The target is the homing endonuclease LAGLIDADG domain-containing protein, from unclassified Nitrososphaerota.

Target sequence: MLEVNKKIQPGFFCDKSILENGIEFIGFINKLGRMEGAIFNSDINLTGERKEMYMMQLRLQSSMQDDFDSELGPVSYNVTERGKSKFVSIVNFPYIVLAIMKKSKNHIAAIGKIKTAIRNFPNFNRETTVKESDLV

Starting binder, a 70-residue minibinder: MSEDEAELALNLLKYKLKEKVREKYGEDAELSEEQIAILEEAYDAFKEAKNGHEIYRILQQYFEILVKTL

Modelled complex:
Amino acid sequence: MLEVNKKIQPGFFCDKSILENGIEFIGFINKLGRMEGAIFNSDINLTGERKEMYMMQLRLQSSMQDDFDSELGPVSYNVTERGKSKFVSIVNFPYIVLAIMKKSKNHIAAIGKIKTAIRNFPNFNRETTVKESDLV
Amino acid sequence: MSEDEAELALNLLKYKLKEKVREKYGEDAELSEEQIAILEEAYDAFKEAKNGHEIYRILQQYFEILVKTL
Repeated sequence: MLEVNKKIQPGFFCDKSILENGIEFIGFINKLGRMEGAIFNSDINLTGERKEMYMMQLRLQSSMQDDFDSELGPVSYNVTERGKSKFVSIVNFPYIVLAIMKKSKNHIAAIGKIKTAIRNFPNFNRETTVKESDLV
Repeated sequence: MSEDEAELALNLLKYKLKEKVREKYGEDAELSEEQIAILEEAYDAFKEAKNGHEIYRILQQYFEILVKTL
């Protein structure tokens, strides 16, 4: 317990209104593959270890993709269409932002709304710790 | 590679192994001393990886070795 987390808390997700546009889950995955914060109407249907494995695999995928940044440019997002929904991983340093939405949802529009919401909470992308009580 | 990425890779490999062990030997099965030693070797290799693709290759290599211990 000696690690000091200096990251900005993702407190902008106190407002669930973004989920009303067919986005069912938004979560933030740090560089260790751990979910630091999430808002949702439906959580990911995975158990503890399986959920952790999934988050770690998303982070490893991002790391592998970054190997080609000098040739191909940085990755903006990935879309995985599954049986019931689309899983969108958005690169937003230092996080991977996981958004789960209905297959019929326009993921390009959804990504734009999520990025706008993140930008409108400027402390989110900084490594400086901000107390949640100071923001409420 | 950073210790964070090596730790991520080790934990992922360990969870993948635990899944196989539990499939074959039951939910209460524990990792063998041999498997733990191989995981320790994998961690050392992850720490020396230069990029994400090396992490992936090391993970594949050690998972194949670990599956043979089942």

Nothing here has been tested at the bench: the structures and the effects on binding all come from computational prediction.

## Round 1: Y15W and E19A

Two swaps arrive together, both on the binder's first helix. Y15W replaces one aromatic side chain with a larger one, and E19A removes a negative charge. The model gives no dependable placement for the working design, so what Y15 and E19 touch on the target is unknown.

The pair ranks lower than the working design, which stays as it is. The new version has no trustworthy pose either, so there are no contacts to explain the drop. Because the swaps come together, neither can be blamed on its own.

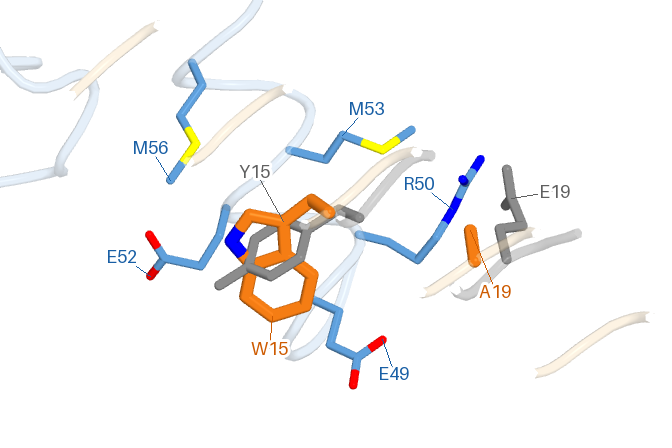
Close-up of Y15W and E19A, with the old side chains in gray, the new ones in orange and target residues E49, R50, E52, M53 and M56 in blue. Here and below, any dashes link polar atoms that lie close in one sampled model; a bond that most other predictions lack is treated as absent in the text.

## Round 2: E5R

This swap is near the start of the binder's first helix. E5R turns a negatively charged side chain into a longer, positively charged one. The contacts of E5 in the working design are still unresolved.

E5R comes out behind in the prediction, and E5 is kept. The arginine version doesn't produce a reliable pose, so the result says only that this reversal of charge is predicted to be unfavorable. The contacts offer no reason.

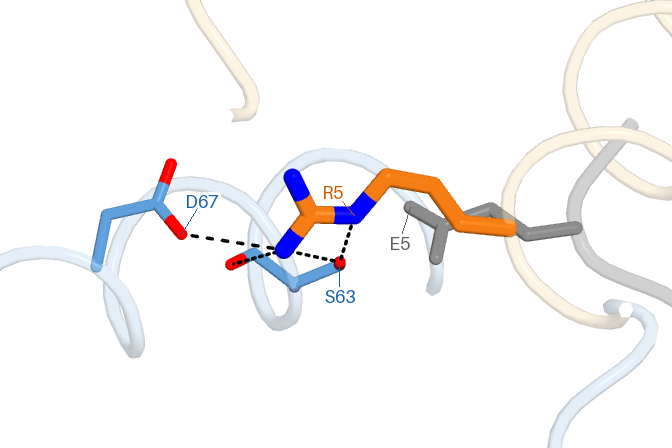
Close-up of E5R on the binder, with target residues S63 and D67.

## Round 3: Y15L

Position 15 of the binder comes up again, this time as a single swap. Y15L exchanges a large aromatic side chain with a polar hydroxyl for a smaller, wholly nonpolar one. What Y15 touches remains unknown.

The swap is predicted to be advantageous, and L15 joins the working design. The model now places the binder with confidence. L15 lies against E49, E52, M53 and M56, all on target helices. A likely reason is that a compact nonpolar side chain suits the two methionines, though the lack of an earlier pose prevents a contact-by-contact comparison.

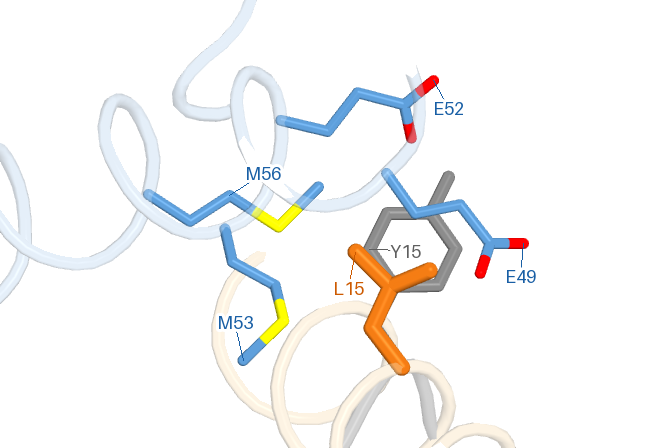
Close-up of Y15L on the binder, with target residues E49, E52, M53 and M56.

## Round 4: L8G

L8 sits on the binder's first helix, two turns before L15. It makes nonpolar contact with the target's L32, in a loop, and with R59, on a helix. L8G takes away the whole side chain.

Predicted affinity falls a long way, and L8 stays. The model no longer finds a placement it can trust. Glycine has no side chain with which to reach L32 or R59, and that loss probably accounts for much of the damage.

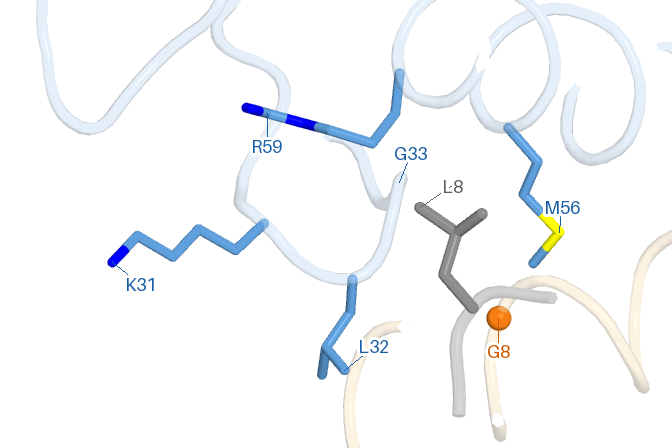
Close-up of L8G on the binder, with target residues K31, L32, G33, M56 and R59.

## Round 5: L12I and E19D

Both swaps are on the binder's first helix. L12 rests against M53, M56 and Q57 of the target, while E19 forms a salt bridge with the target's R50. L12I keeps a nonpolar side chain of the same size but branches it differently. E19D keeps the negative charge on a shorter side chain.

Together they are predicted to be strongly damaging, and neither is carried forward. The confident pose disappears, so the new contacts can't be read. This round alone can't divide the loss between the two positions.

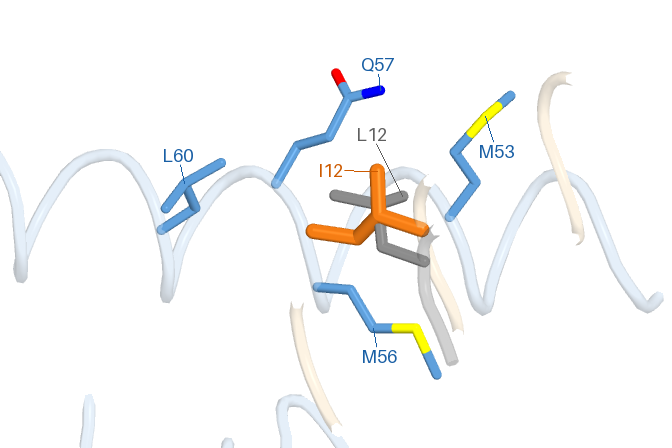
Close-up of L12I on the binder, with target residues M53, M56, Q57 and L60.

## Round 6: E19D

Here the aspartate is tried alone. In the working design, the binder's E19 pairs with the target's R50, a positive residue on a helix.

On its own, E19D still ranks lower, though by less than the pair in the previous round, and E19 is retained. D19 keeps the salt bridge with R50 but now has a like charge nearby, the target's E49. Repulsion between those two negative groups is a plausible reason for the drop. The larger loss in round 5 therefore appears only when L12I is present too, but L12I has not been tested alone.

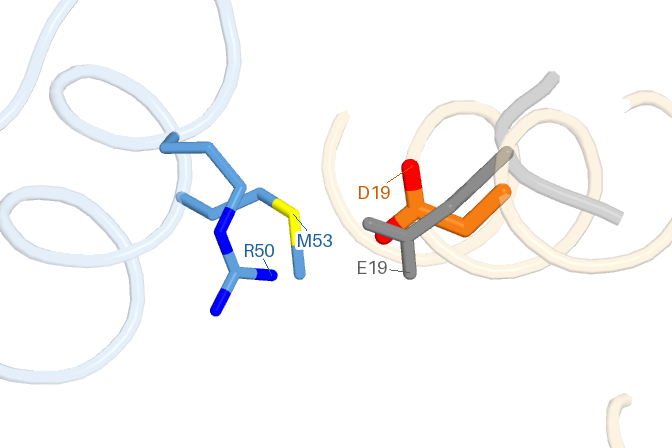
Close-up of E19D on the binder, with target residues R50 and M53.

## Round 7: L15I

L15, on the binder's first helix, touches E49, E52, M53 and M56 of the target. L15I leaves size and polarity essentially unchanged and alters only where the side chain branches.

The isoleucine comes out behind in the prediction, so leucine remains. I15 still meets M53 and M56 but no longer reaches E49 or E52. The narrower contact probably explains the lower rank, which suggests that being nonpolar is not enough here and that shape matters as well.

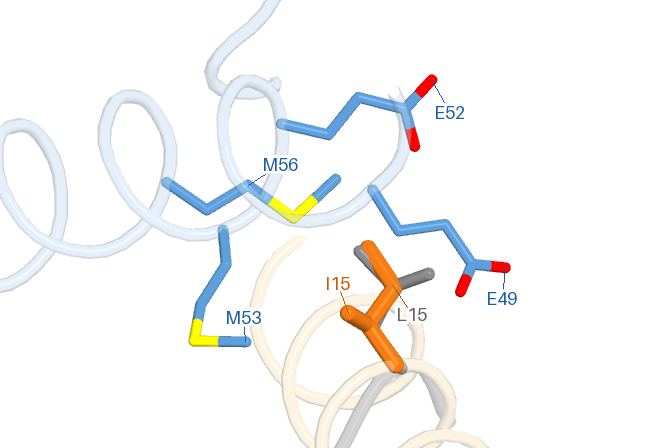
Close-up of L15I on the binder, with target residues E49, E52, M53 and M56.

## Round 8: G52Y and I55V

Attention moves to the binder's third helix. G52 forms a hydrogen bond through its backbone to the target's D67, and I55 lies against the target's L60. G52Y adds a large aromatic side chain where there was none, while I55V trims a nonpolar side chain slightly.

This pair is predicted to be severely damaging, and both original residues stay. No reliable pose remains, so the fate of either contact is unknown. A bulky tyrosine in place of glycine could well crowd the interface, but the two swaps have not been separated and that remains a suspicion.

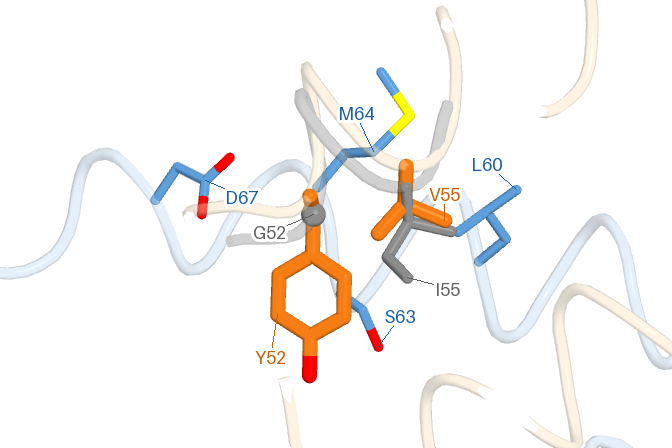
Close-up of G52Y and I55V on the binder, with target residues L60, S63, M64 and D67.

## Round 9: L15E

The next swap puts a negative charge at position 15 on the binder's first helix. L15 currently rests against the target's E49, E52, M53 and M56.

Predicted affinity drops sharply, and the leucine is kept. The model loses its confident placement of the binder. The chemistry offers a likely reason: glutamate brings a charge to two nonpolar methionines and would sit near two target glutamates that carry the same charge.

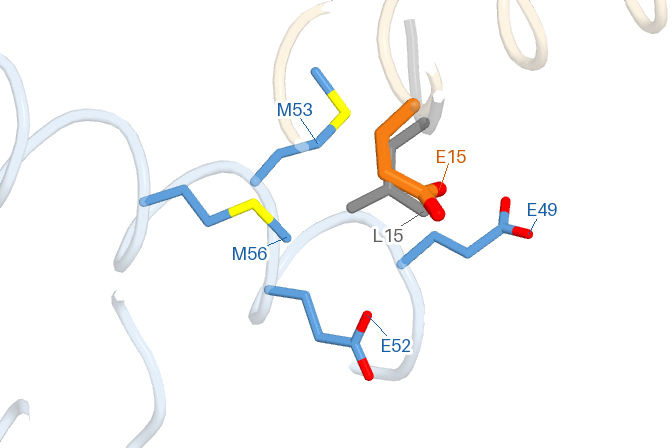
Close-up of L15E on the binder, with target residues E49, E52, M53 and M56.

## Round 10: H53N

H53 is on the binder's third helix. It lies against M64, D67 and F68 of the target and hydrogen-bonds to D67, with a further hydrogen bond to D67 from its own backbone. H53N replaces the aromatic ring with a smaller polar side chain.

The swap ranks higher, and N53 enters the working design. Asparagine gives up its contact with F68 and the nonpolar contact with D67, but keeps both hydrogen bonds to D67. Its side chain also gains one to the backbone of M64. That extra polar contact may be worth more in the prediction than the ring surface it replaces.

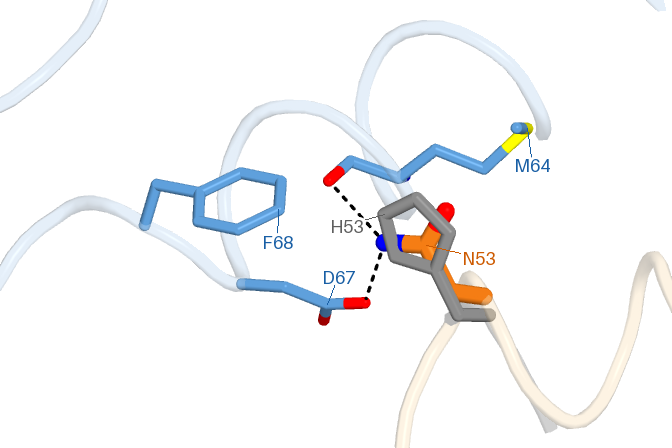
Close-up of H53N on the binder, with target residues M64, D67 and F68.

## Round 11: D4I

D4 is near the start of the binder's first helix, where it touches the target's loop residue L32. D4I trades a negative charge for a larger nonpolar side chain.

The prediction barely separates the two versions, so the swap counts as tolerated and D4 stays in the working design. I4 keeps L32 and adds contact with K31, its neighbor in the same loop. The modest extra contact brings no visible gain, and the contacts do not show what offsets it.

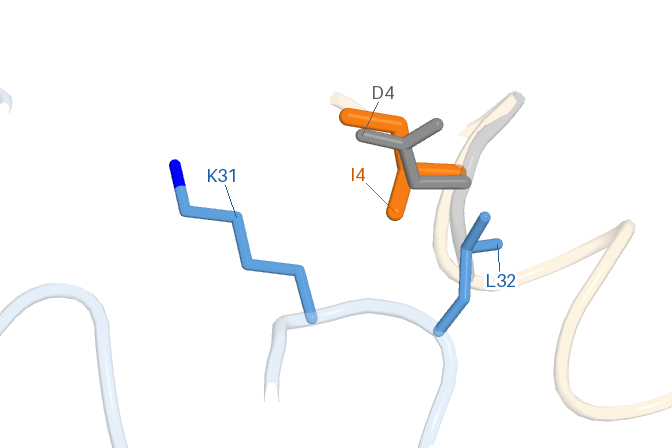
Close-up of D4I on the binder, with target residues K31 and L32.

## Round 12: Y43F

Y43 is on the binder's second helix and has no lasting contact with the target. Y43F removes only the hydroxyl group from the ring.

The swap is predicted to be neutral, and Y43 is left in place. F43 has no lasting target contact either. With nothing at the interface to gain or lose, an unchanged rank is what one would expect.

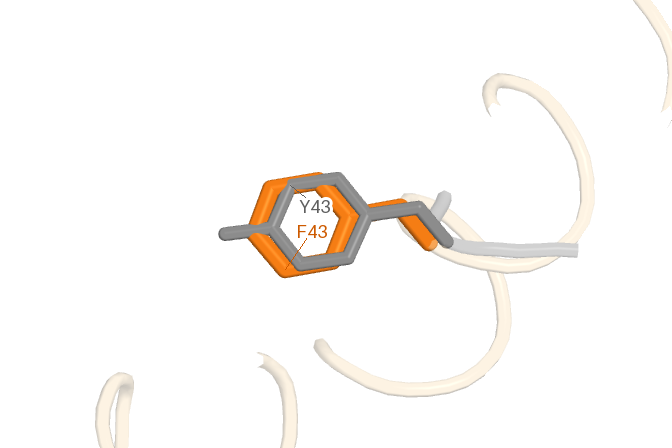
Close-up of Y43F on the binder, where no target residue is close enough to be drawn.

## Round 13: N53W

Position 53 on the binder's third helix is tried again. N53 lies against the target's M64 and hydrogen-bonds to that residue's backbone. It also hydrogen-bonds to D67, once through its side chain and once through its own backbone. N53W replaces the small polar side chain with a large aromatic one.

Tryptophan ranks far lower, so asparagine stays. W53 touches M64, D67 and F68 and keeps the backbone hydrogen bond to D67, but both side-chain hydrogen bonds are gone. More surface contact evidently doesn't make up the difference in the prediction, and the lost polar contacts are the likely cause.

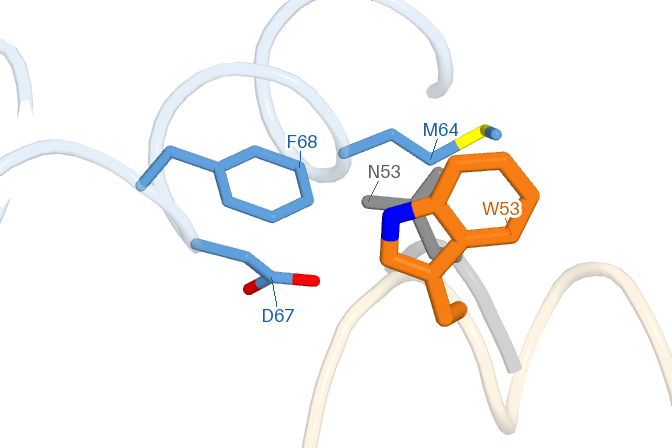
Close-up of N53W on the binder, with target residues M64, D67 and F68.

## Round 14: L15Y and S32T

L15Y brings the starting residue back to the binder's first helix, at a position that now touches E49, E52, M53 and M56 of the target. It is joined by S32T, a small change in a binder loop with no lasting target contact.

The pair is predicted to be strongly damaging, and neither swap is kept. Yet Y15 still meets all four target residues and adds a hydrogen bond to E52, while T32 touches nothing on the target. The listed contacts do not explain the fall. Tyrosine also ranks below leucine in round 3, but here the share owed to S32T is unknown.

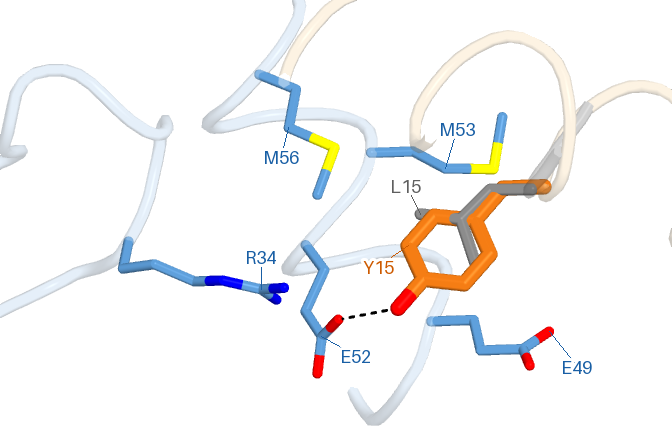
Close-up of L15Y on the binder, with target residues R34, E49, E52, M53 and M56.

## Round 15: L8Y

L8, on the binder's first helix, lies against the target's L32 and R59. L8Y replaces it with a larger aromatic side chain that carries a polar hydroxyl.

The tyrosine comes out behind, and L8 remains. Y8 actually touches more of the target, adding M56 and L60 to L32 and R59. Elsewhere on the binder, E19 gains contact with M53 while L15 loses E52. The larger side chain may disturb the neighboring fit, though the contacts alone don't settle the matter.

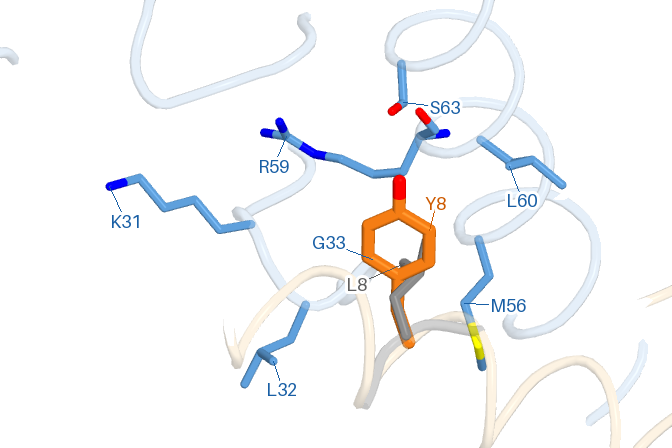
Close-up of L8Y on the binder, with target residues K31, L32, G33, M56, R59, L60 and S63.

## Round 16: L8A

The same position now receives a small side chain. L8 touches the target's L32 and R59, and L8A cuts it back to a single methyl group.

Predicted affinity falls heavily, so leucine is kept again. A8 still meets L32 but no longer reaches R59. The likely reason is size: alanine is nonpolar, as leucine is, but too short to cover the same surface.

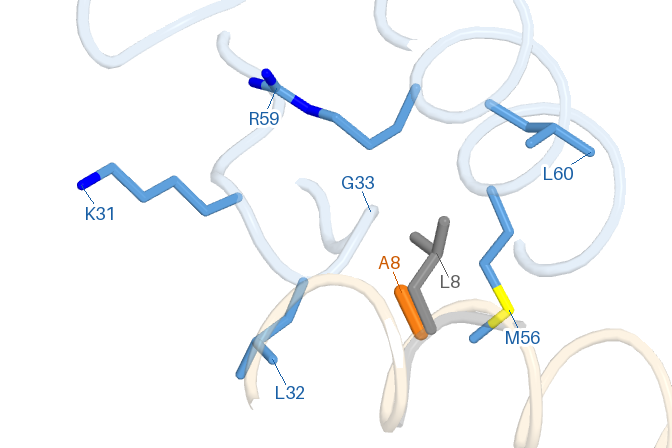
Close-up of L8A on the binder, with target residues K31, L32, G33, M56, R59 and L60.

## Round 17: E7V

E7, on the binder's first helix, touches the target's loop residue L32 and forms a salt bridge with the target's R34. E7V replaces this charged side chain with a shorter, nonpolar one.

The swap is predicted to be advantageous, and V7 is carried forward. The salt bridge with R34 is gone, while the contact with L32 remains. A nonpolar side chain is a more natural partner for L32, and that may outweigh the lost charge pairing in the prediction.

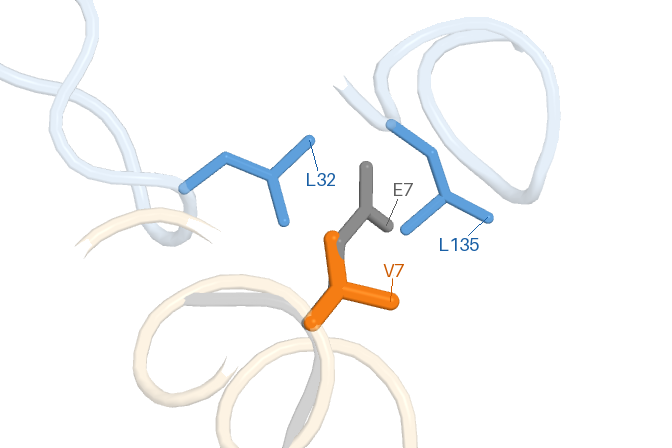
Close-up of E7V, with the old binder laid onto the new pose and target residues L32 and L135.

## Round 18: L70V

L70 is the binder's last residue, in a loop with no lasting contact with the target. L70V shortens a nonpolar side chain.

The prediction puts the two versions about level, and the working design keeps L70. V70 has no lasting target contact either, which fits a swap that makes no difference.

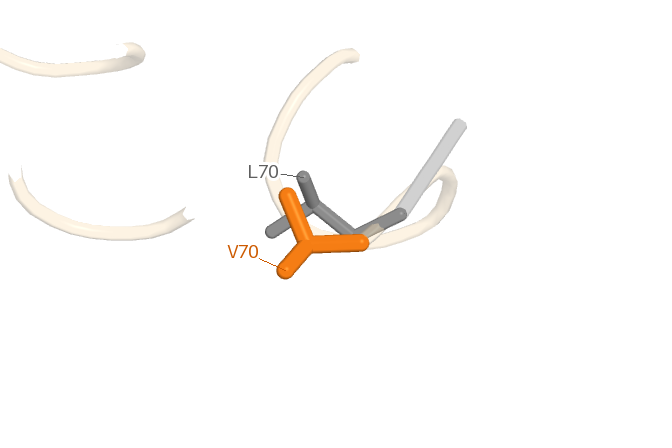
Close-up of L70V on the binder, where no target residue is close enough to be drawn.

## Round 19: D4I and L70V

Two earlier swaps are now combined on the design that carries V7. D4 touches the target's L32, and L70 has no lasting contact with the target.

Together they come out ahead in the prediction, and both are adopted. I4 lies against K31, L32 and V130, while V70 still touches nothing. The binder's E3 also gains contact with V130. Added nonpolar contact around I4 is a reasonable explanation, but each swap made no clear difference alone, and D4I was tested alone before V7 was present. The gain belongs to the combination.

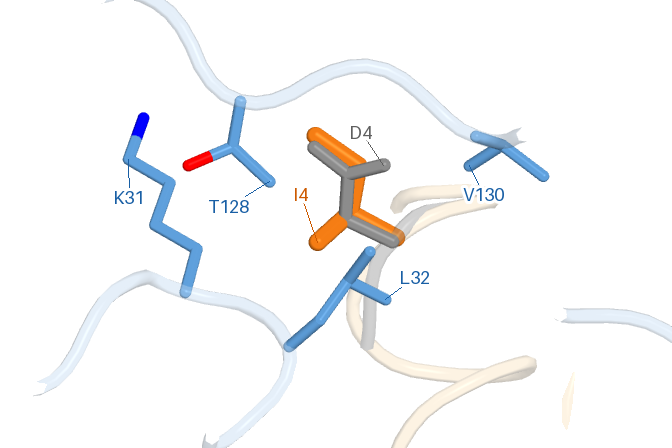
Close-up of D4I on the binder, with target residues K31, L32, T128 and V130.

## The final design

The last working design is the overall best. It carries D4I, E7V, Y15L, H53N and L70V, and it ranks far higher than the starting binder in the prediction, with a confidently modeled interface.

Final binder sequence: MSEIEAVLALNLLKLKLKEKVREKYGEDAELSEEQIAILEEAYDAFKEAKNGNEIYRILQQYFEILVKTV

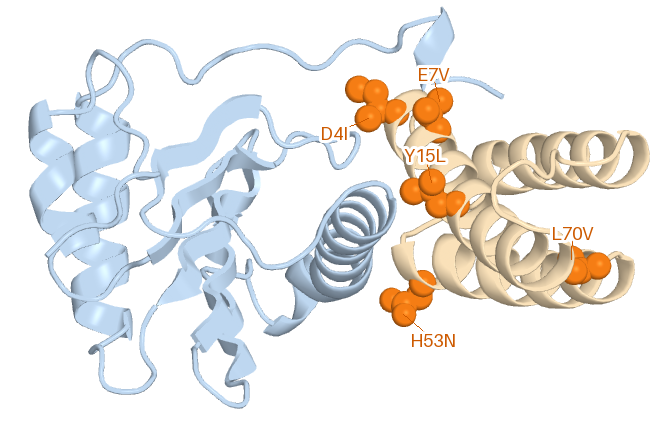
The whole final complex, with the target in pale blue, the binder in pale orange and the side chains that differ from the start as orange spheres.

## What this target wants from a binder

The predictions favor a binder whose first helix lays a nonpolar stripe across the target, with charged residues at its edge and a small polar contact from the third helix.

Leucine is the best side chain tried at binder positions 8 and 15. At 8, glycine and alanine are too small, and tyrosine ranks lower despite touching more. At 15, isoleucine, glutamate and tyrosine all rank lower; tryptophan was tried only alongside E19A. L12 also lies against the target's M53, M56 and Q57, but its only replacement came with E19D, so its own importance is unproven.

Near the target's L32 and V130, nonpolar side chains look favorable. Valine at binder position 7 beats a glutamate that had a salt bridge. Isoleucine at position 4 is neutral alone and part of a gain only together with L70V.

Binder position 19 favors glutamate, which pairs with the target's R50; the shorter aspartate comes close to E49. At position 5, glutamate is preferred to arginine, and in the final model it hydrogen-bonds to S63.

On the third helix, position 53 wants a small polar side chain that can hydrogen-bond to D67 and to the backbone of M64. Histidine ranks lower and tryptophan much lower. Keeping G52 and I55 is prudent, since changing both was costly, though which one matters more is unknown.

What to avoid, then, is charge against the methionines, bulk where a compact side chain fits, and trust in contact number alone. Positions 43 and 70 touch nothing on the target, and single swaps there change little.